Computed effects of mutations in a minibinder against a DUF4393 domain-containing protein

The target was a DUF4393 domain-containing protein from Micromonospora sp. CV4; the sequence used may be only one domain of it.

Target sequence: MVNLAAPLWRRRIENVSRFVGTVEDEAAIRAEELLREVAEDARLLELLAQTADAAARALDDWKIDTLARVFVRGAWEATDIDSTQVVVDVVRQLERPHLRLMELLARPNPKRSGARTDGVPTPDRWPVKDIYAEDGGLVGALDALVSRLQSLGIAHDVAVGAYVGYETTWALTSFGKQCASYLSRRGNGREQG

The starting design was a minibinder of 63 residues.

Starting design: SREELEALKEEVRRALKRAKDEVKRNGGDQARLAELNRLFSRYQDAIHDGDEDELRRIIAELQ

A model of the two together, with the target as the first chain:
């Protein structure tokens, strides 16, 4: 009889090990000290359990690392654990193509340098043609990807309700910008803000 | 050195935690908590970037 549990256990153990290591790195704390800090707060302990469980089941390291960042910030702020749990649920539902699109939408659009709406900078608005010019690999998949991001409250068409012939223009919502902030790879190539 | 940077990261984290614990003991001043959240965000960027000068600035702002 083939034992199918052992490969799943190994993967889950490796994923949790990565999650813990990322939490340790992001907060400069040892796991034992972290557990002592959260042990007396049932809400924080539940958040830890939920993020660790999601990380254990993740297919990609990217998602594990993101969940660790969500935990570290949620545990520190502790002002709205329910809001943080919503982010956890959203991250569970994201896949690599969604990440690719979210990272694009989070960047300033090079064709909108200096653009403003009502005096507020809006360089991060992306007409569909600009998305395709920036990342041709999204052609053919964009409608499905943005539909998912829109259903999750991460992206919206800022041109909705405009005149006939308006050009669909995507942007991250405020919630989407929050989610994207956990996605940025702070250690990758020493990126500067 | 690497050892000095790691020690500084831990020092800043402990200082941030002490400051947060103090605010909670003193009634949870929301303006101070918001300031500490901003300092924590800066701290995370600094440990990620290895930015020793920023870590020292954060400690100075906590005092």
């Amino acid at each position: 009889m083939v034992n199918l549990a052992a490969p799943l256990w190994r993967r889950r153990i490796e994923n949790v090990s990565r999650f813990v290591g990322t939490v340790e790195d992001e907060a400069a704390i040892r796991a034992e000290e972290l557990l002592r800090e959260v042990a007396e707060d049932a809400r924080l302990l539940e958040l830890l359990a939920q993020t660790a469980d999601a990380a254990a089941r993740a297919l990609d390291d990217w998602k594990i690392d993101t969940l660790a960042r969500v935990f570290v910030r949620g545990a520190w702020e502790a002002t709205d654990i329910d809001s943080t749990q919503v982010v956890v649920d959203v991250v569970r539902q994201l896949e690599r193509p969604h990440l690719r699109l979210m990272e694009l939408l989070a960047r300033p659009n090079p064709k909108r340098s200096g653009a403003r709406t009502d005096g507020v900078p809006t360089p991060d608005r992306w007409p569909v043609k600009d998305i395709y010019a920036e990342d041709g690999g999204l052609v053919g998949a964009l409608d499905a990807l943005v539909s998912r991001l829109q259903s999750l409250g991460i992206a919206h068409d800022v041109a909705v309700g405009a005149y006939v012939g308006y050009e669909t223009t995507w942007a991250l919502t405020s919630f989407g910008k929050q989610c994207a902030s956990y996605l940025s790879r702070r250690g990758n190539g020493r990126e500067q803000g | 050195s690497r050892e000095e940077l790691e020690a500084l990261k831990e020092e800043v984290r402990r200082a941030l935690k002490r400051a947060k614990d103090e605010v909670k003991r003193n009634g949870g001043d929301q303006a101070r908590l918001a300031e500490l959240n901003r300092l924590f965000s800066r701290y995370q960027d600094a440990i990620h970037d290895g930015d020793e000068d920023e870590l020292r600035r954060i400690i100075a702002e906590l005092q």

The binder was modelled as three helices, with its main contacts coming from helices 1 and 2. On helix 1, the Arg13 side chain hydrogen-bonded to the backbone of the target's Ala27, packed on the target's Ala28 and Ile29, and formed a salt bridge with the target's Glu37. Leu16 lay against the target's Trp76, and Lys20 both packed on that tryptophan and hydrogen-bonded to its backbone. On helix 2, Phe40 packed on the target's Val72 and Trp76, Asn37 hydrogen-bonded to Trp76 and packed on Glu77, Gln44 hydrogen-bonded to Arg73, and Ile47 packed on Glu26.

Every structure and every outcome below was calculated; none was measured. Each mutant was compared with the current lead, meaning the best design up to that point, and replaced it only if the calculation favored the mutant.

1. The mutation L36V shortened a hydrophobic side chain on helix 2. Leu36 had made only slight contact with the target's Trp76. The modelled interaction was essentially unchanged, and the starting design remained the current lead. Val36 touched Trp76 just as lightly. Elsewhere, binder Tyr43 now packed on the target's Glu26 and binder Asp45 formed a salt bridge with Arg69, while binder Glu6 came close to Asp25, a residue of like charge. The swap of one small hydrophobic residue for another at the edge of the contact probably mattered little.

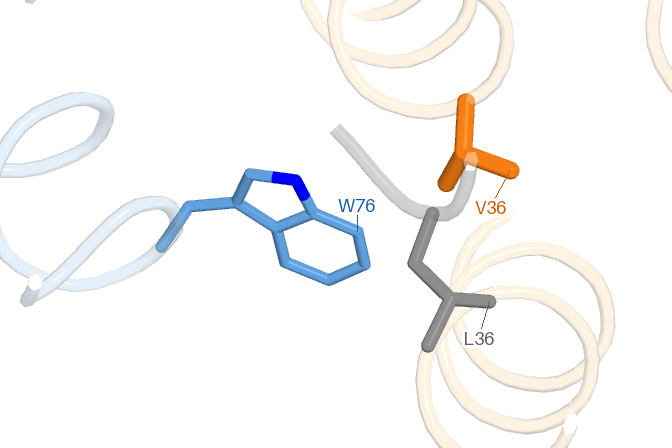
Close-up of L36V beside the target's Trp76, with the old side chain in gray, the new one in orange and the target residue in blue. Throughout, dashed lines are the polar contacts of just the one model drawn; some don't hold up in repeat predictions, and the text doesn't count them.

2. D49E lengthened an acidic side chain near the end of helix 2, where Asp49 had brushed the target's Arg190. The calculation neither favored nor disfavored the mutant, so the lead did not change. Glu49 lightly touched Arg185 and Arg186 instead. The negative charge was kept beside a group of target arginines, which may be why so little changed.

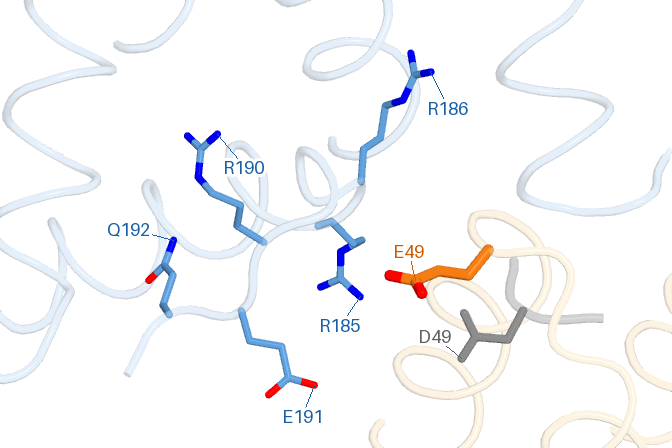
Close-up of D49E, with the target's Arg185, Arg186, Arg190, Glu191 and Gln192 drawn.

3. H48N replaced an aromatic, polar residue on helix 2 with a smaller polar one. His48 had made marginal contact with the target's Glu26, Arg185 and Asn188. No real difference in the modelled interaction resulted, and His48 was retained. Asn48 grazed Glu26, Arg69, Arg185 and Arg186, while binder Asp45 and Asp49 gained salt bridges with Arg69 and Arg185. Those extra charge pairs brought no predicted benefit, and the contacts do not explain why.

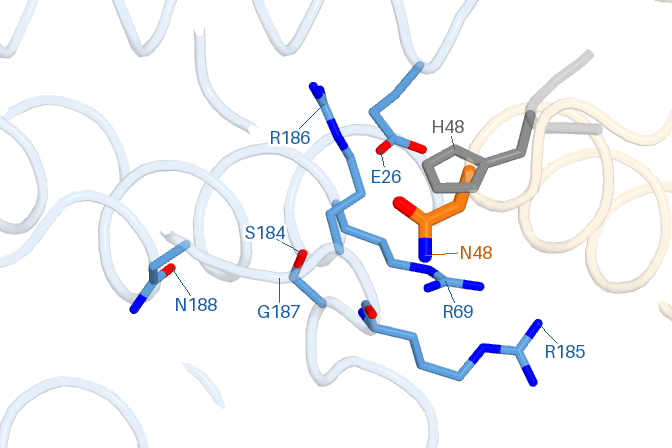
Close-up of H48N, with the target's Glu26, Arg69, Arg185, Arg186 and Asn188 among the residues drawn.

4. L16E put a charged residue in the middle of helix 1, at the position where Leu16 had packed on the target's Trp76. The modelled interaction became weaker, and the mutation was not kept. The model gave no dependable placement for this mutant, so its new contacts cannot be described. A likely reason is that a negatively charged side chain is a poor substitute for a hydrophobic one against tryptophan.

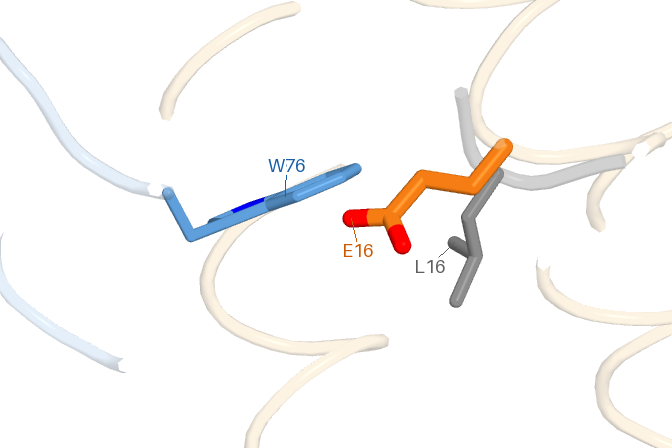
Close-up of L16E, with the mutant laid onto the earlier design's pose beside the target's Trp76.

5. N37Y introduced a large aromatic residue on helix 2. Asn37 had hydrogen-bonded to the target's Trp76 and packed on Glu77. The mutant came out level with the current lead, which was left as it was. Tyr37 packed on both Trp76 and Glu77 and hydrogen-bonded to Glu77, but the binder shifted in its pose. Binder Arg14 gained a salt bridge with the target's Glu33, Lys20 hydrogen-bonded to the backbone of Ala75, and binder Glu10 came near the like-charged Glu33. The new contacts may simply have offset what the shift cost.

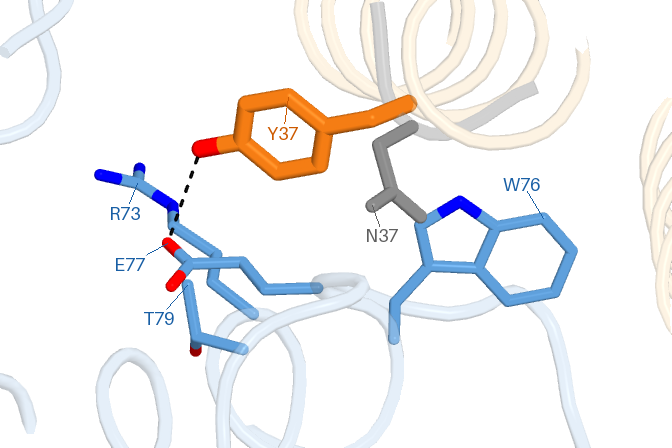
Close-up of N37Y, with the target's Arg73, Trp76, Glu77 and Thr79 drawn.

6. Y43L exchanged an aromatic residue on helix 2 for an aliphatic one. Tyr43 had made light contact with the target's Ala27 and Ala28. This mutant was disfavored by the calculation, and Tyr43 stayed in the lead. Its pose could not be modelled reliably. The old contacts were too slight to account for the result by themselves, though loss of the aromatic ring may have contributed.

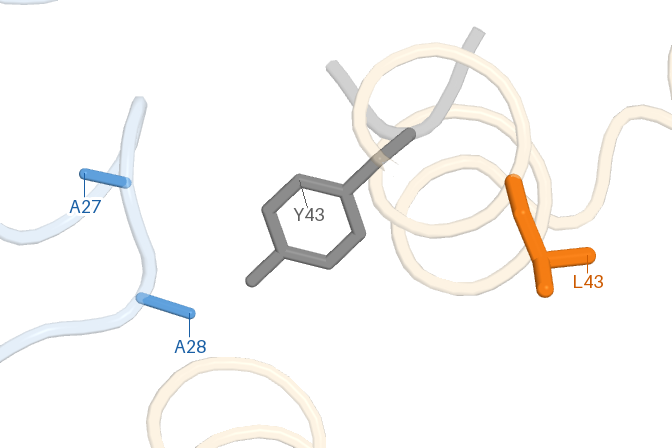
Close-up of Y43L, with the mutant laid onto the earlier design's pose near the target's Ala27 and Ala28.

7. R13W and I47K were made together. Arg13, on helix 1, had hydrogen-bonded to the backbone of the target's Ala27, packed on Ala28 and Ile29, and paired with Glu37; Ile47, on helix 2, had packed on Glu26. The pair weakened the modelled interaction, and neither mutation was carried forward. The prediction offered no trustworthy new contacts. Tryptophan cannot form a salt bridge with Glu37, which may be part of the cause, but the share due to each mutation is unknown.

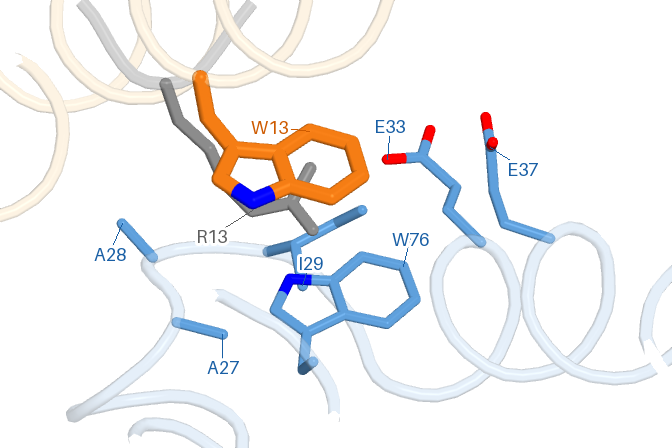
Close-up of R13W, with the target's Ala27, Ala28, Ile29, Glu33, Glu37 and Trp76 drawn.

8. K20M and H48Y changed one residue on each of the two contacting helices. Lys20 had packed on the target's Trp76 and hydrogen-bonded to its backbone, while His48 had only skimmed Glu26, Arg185 and Asn188. Together they were disfavored, and both original residues were kept. Again, no pose was secure enough to read contacts from. Methionine's side chain cannot replace the hydrogen bond made by lysine, a plausible reason for some of the loss, although H48Y may also have played a part.

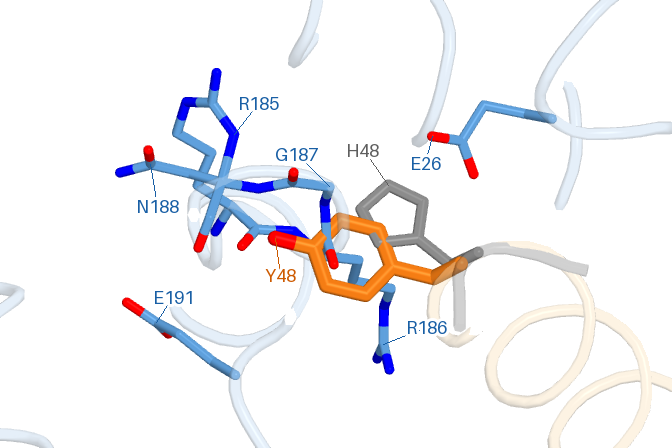
Close-up of H48Y, with the mutant laid onto the earlier design's pose and the target's Glu26, Arg185, Arg186 and Asn188 among the residues drawn.

9. L36T and I47M altered two positions on helix 2. Leu36 had touched the target's Trp76 only lightly, and Ile47 had packed on Glu26. The modelled interaction grew stronger, so both mutations were carried forward in a new current lead. Thr36 still met Trp76 only slightly, while Met47 packed on Asp25. In addition, the Arg13 side chain hydrogen-bonded to the backbone of Asp25, and Tyr43 packed on Glu26 and hydrogen-bonded to its backbone. Methionine's longer, more flexible side chain may have helped it adapt to this surface, but the two mutations were not separated.

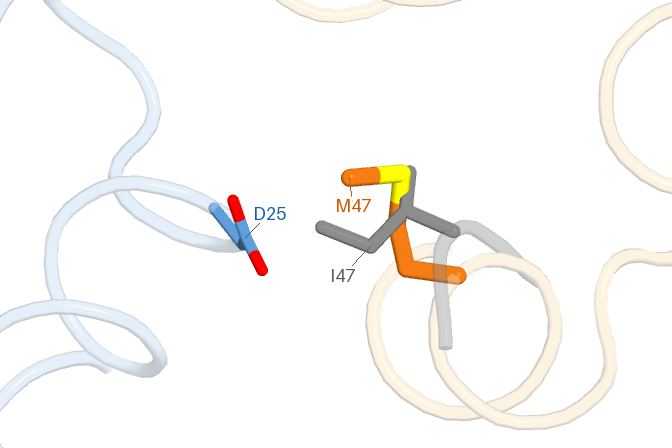
Close-up of I47M, with the old binder laid onto the new pose near the target's Asp25.

10. L16A and D49R were combined next. Leu16 packed on the target's Trp76, and Asp49 lightly touched Arg186. The modelled interaction became much weaker, and the lead was left untouched. No credible arrangement emerged for the mutant side chains. Alanine offers less hydrophobic surface to Trp76, and arginine brings positive charge towards target arginines; either or both could have contributed.

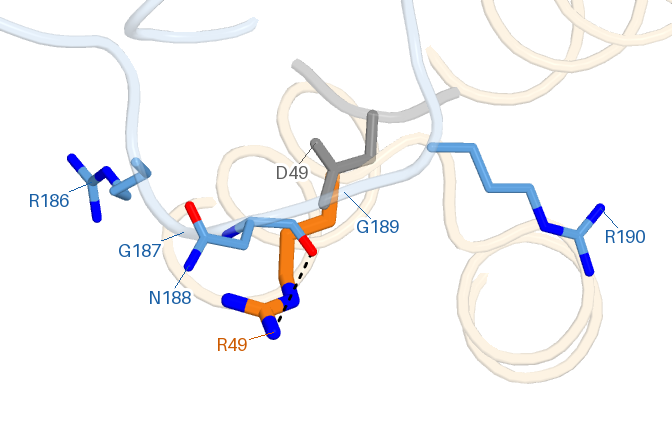
Close-up of D49R, with the target's Arg186, Gly187, Asn188, Gly189 and Arg190 drawn.

11. Y43F removed only the hydroxyl group from the aromatic residue on helix 2. In the current lead, Tyr43 packed on the target's Glu26 and hydrogen-bonded to its backbone. The calculation strongly favored this mutant, and Phe43 was carried forward. Phe43 packed on Ala28, and the whole pose shifted. Arg13 regained its packing on Ile29 and its salt bridge with Glu37, and the Gln44 side chain hydrogen-bonded to the backbone of Glu26. In exchange, the binder lost Arg13's hydrogen bond to the Asp25 backbone, Asp45's salt bridge with Arg69 and Met47's packing on Asp25. A purely hydrophobic ring probably suits the alanine surface better than one bearing a polar group.

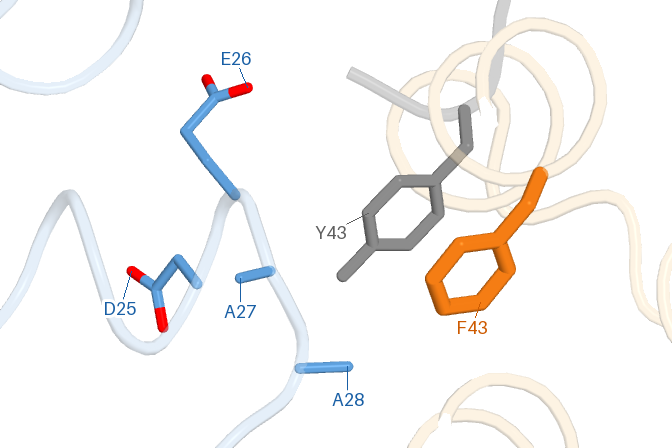
Close-up of Y43F, with the target's Asp25, Glu26, Ala27 and Ala28 drawn.

12. E10Y and E52I each replaced a glutamate. Glu10, on helix 1, had made faint contact with the target's Ala28 and Arg30; Glu52, on helix 3, had no steady contact with the target. The combination strengthened the modelled interaction, and both mutations entered the current lead. Tyr10 packed on Ala28 and Ile29, while Ile52 still had no lasting contact. Binder Lys9 also packed on Ala28, Arg13 on Trp76 and His48 on Glu26. Tyrosine's aromatic surface probably suited Ala28 and Ile29 better than a charged side chain, but any contribution from E52I remains unresolved.

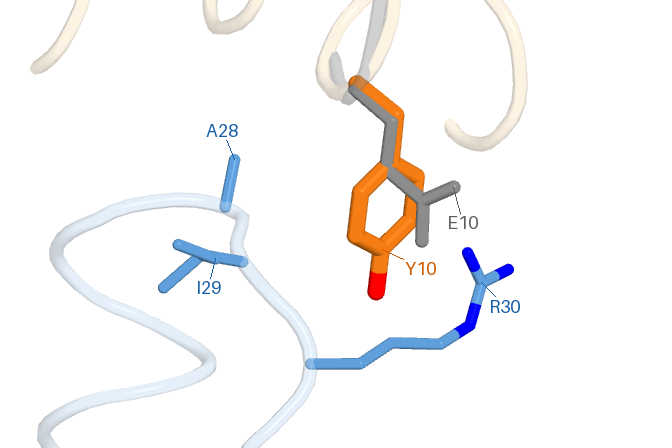
Close-up of E10Y, with the target's Ala28, Ile29 and Arg30 drawn.

13. R13Q and R14K modified neighboring residues on helix 1. Arg13 hydrogen-bonded to the backbone of the target's Ala27, packed on Ala28, Ile29 and Trp76, and paired with Glu37; Arg14 made marginal contact with Glu33. The double mutant was disfavored by the calculation and was set aside. Gln13 kept only its packing on Ala28, and Lys14 had no steady contact. Lys17 also lost its packing on Trp76, as did His48 on Glu26. Neutral glutamine cannot form the salt bridge with Glu37, a probable contributor, though R14K was not tested separately.

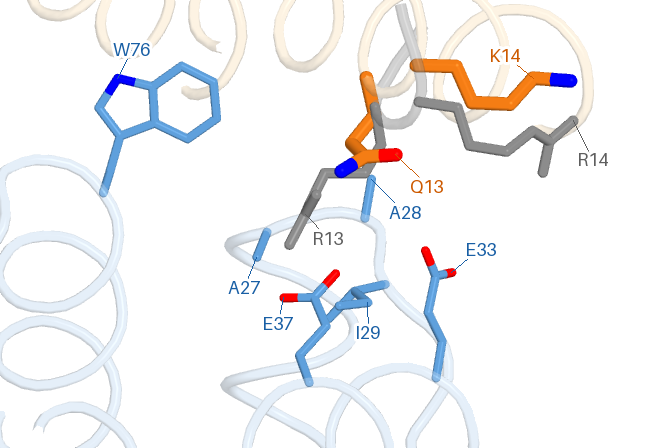
Close-up of R13Q and R14K, with the target's Ala27, Ala28, Ile29, Glu33, Glu37 and Trp76 drawn.

14. K17N shortened a helix 1 side chain and removed its positive charge. Lys17 had packed on the target's Glu37 and Trp76. The modelled interaction weakened, and Lys17 was retained. Asn17 hydrogen-bonded to Glu37 but no longer packed on Trp76. The smaller, neutral side chain probably gave up both useful surface and a favorable charge near Glu37.

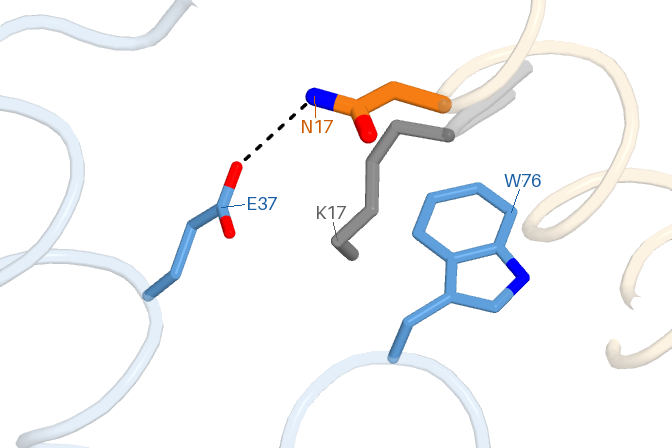
Close-up of K17N, with the target's Glu37 and Trp76 drawn.

15. F43Y and Q44H changed adjacent residues on helix 2. Phe43 packed on the target's Ala28, while Gln44 hydrogen-bonded to Glu26, to its backbone and to Arg190. Much weaker modelled interaction followed, so the lead kept Phe43 and Gln44. Tyr43 made only light contact with Ala27 and Ala28, and His44 retained just the hydrogen bond to Glu26. Packing by Lys9 on Ala28, and by Arg13 on Ala28 and Trp76, also disappeared. Restoring a polar hydroxyl beside the alanines may have hurt, but Q44H could account for some of the loss.

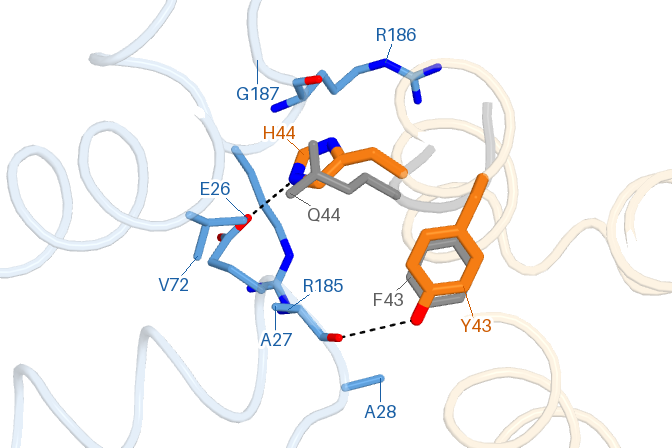
Close-up of Q44H and F43Y, with the target's Glu26, Ala27, Ala28, Val72, Arg185 and Arg186 among the residues drawn.

16. L16T and D45K affected one position on each contacting helix. Leu16 packed on the target's Trp76, and Asp45 packed on Arg186. The calculation strongly disfavored the pair, and neither was adopted. The mutant's contacts could not be assigned with confidence. Threonine is smaller and more polar than leucine, while lysine places like charge near Arg186; the result does not show which mattered more.

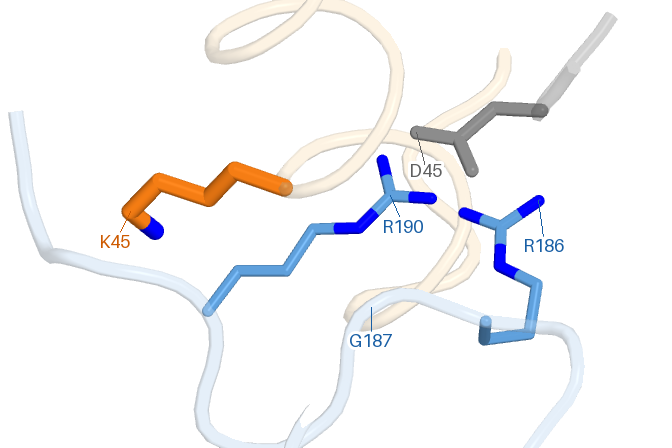
Close-up of D45K, with the mutant laid onto the earlier design's pose and the target's Arg186, Gly187 and Arg190 drawn.

17. R14I and F40G removed a charge from helix 1 and an aromatic side chain from helix 2. Arg14 slightly touched the target's Glu33, whereas Phe40 packed on Val72 and Trp76. A large loss in modelled interaction followed, and the current lead stood. The binder's new position was too uncertain to interpret. Glycine has no side chain with which to cover Val72 and Trp76, a likely but unisolated cause.

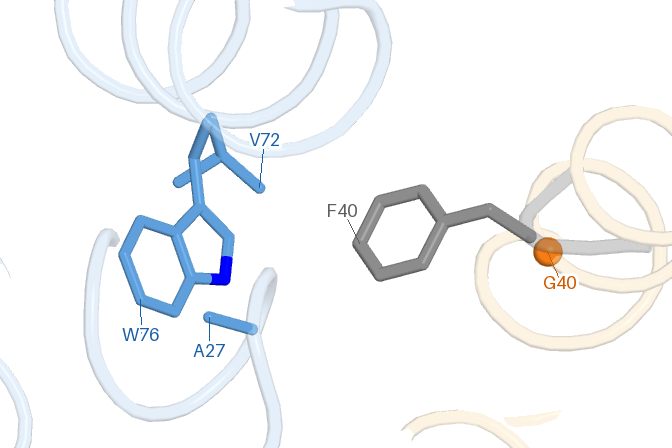
Close-up of F40G, with the target's Ala27, Val72 and Trp76 drawn.

18. R13Y placed an aromatic residue at the helix 1 position where Arg13 hydrogen-bonded to the backbone of the target's Ala27, packed on Ala28, Ile29 and Trp76, and formed a salt bridge with Glu37. The modelled interaction was far weaker, and Arg13 was kept. Tyr13 packed on Ala27, Ala28 and Trp76, but the salt bridge was gone, as was Asp45's packing on Arg186. Aromatic contact apparently did not make up for the lost positive charge.

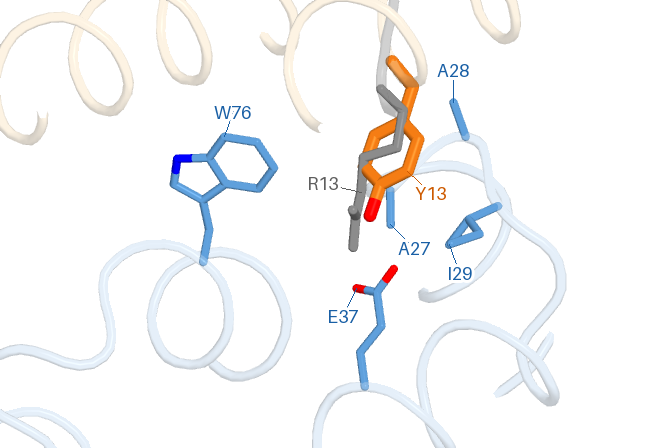
Close-up of R13Y, with the target's Ala27, Ala28, Ile29, Glu37 and Trp76 drawn.

The best design overall was therefore the lead formed by E10Y and E52I, which also carried L36T, I47M and Y43F. The calculation favored it strongly over the starting design, and its predicted interface was confident.

Final design: SREELEALKYEVRRALKRAKDEVKRNGGDQARLAETNRLFSRFQDAMHDGDIDELRRIIAELQ

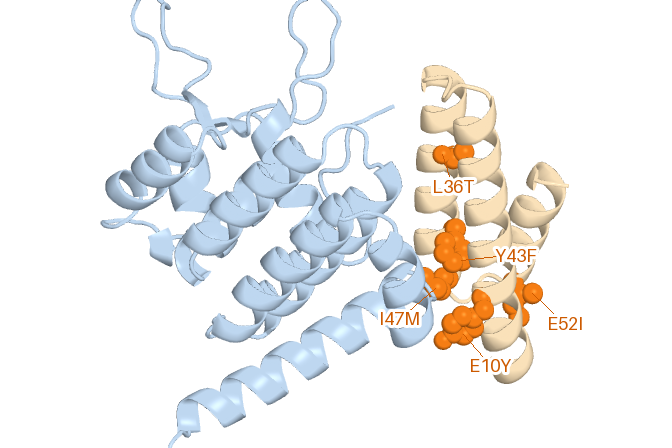
The whole final complex, with the target in pale blue, the binder in pale orange and the side chains that differ from the starting design as orange spheres.

For this target, the predictions favor a binder whose two contacting helices surround Trp76 with hydrophobic surface and place charges opposite their partners. Position 16 needs a hydrophobic side chain such as leucine: glutamate alone was disfavored, and alanine and threonine did poorly in combinations. Phe40 covers Val72 and Trp76, and its replacement by glycine, tested alongside R14I, gave a large predicted loss.

Position 13 calls for arginine, which joins packing to a salt bridge with Glu37. Tyrosine alone was strongly disfavored, and tryptophan and glutamine fared poorly in pairs. Lys17 also suits the area around Glu37 and Trp76, and asparagine was a weaker substitute. Lys20 is best kept for its contacts with Trp76, though the evidence against methionine comes from a double mutant.

Near Ala28, phenylalanine is the predicted choice at position 43, ahead of tyrosine, while leucine was worse than tyrosine. Tyrosine at position 10 and methionine at position 47 are reasonable choices, but each arrived with a second mutation. Position 37 accepted either asparagine or tyrosine in the starting design.

Facing the target's Arg185, Arg186 and Arg190, acidic residues at positions 45 and 49 make chemical sense. Aspartate and glutamate were equivalent at position 49 in the starting design; adding positive charge at either position is best avoided, although both such tests also changed Leu16. Gln44 is worth keeping for its hydrogen bonds to Glu26 and Arg190, with the caution that its replacement was never tested alone.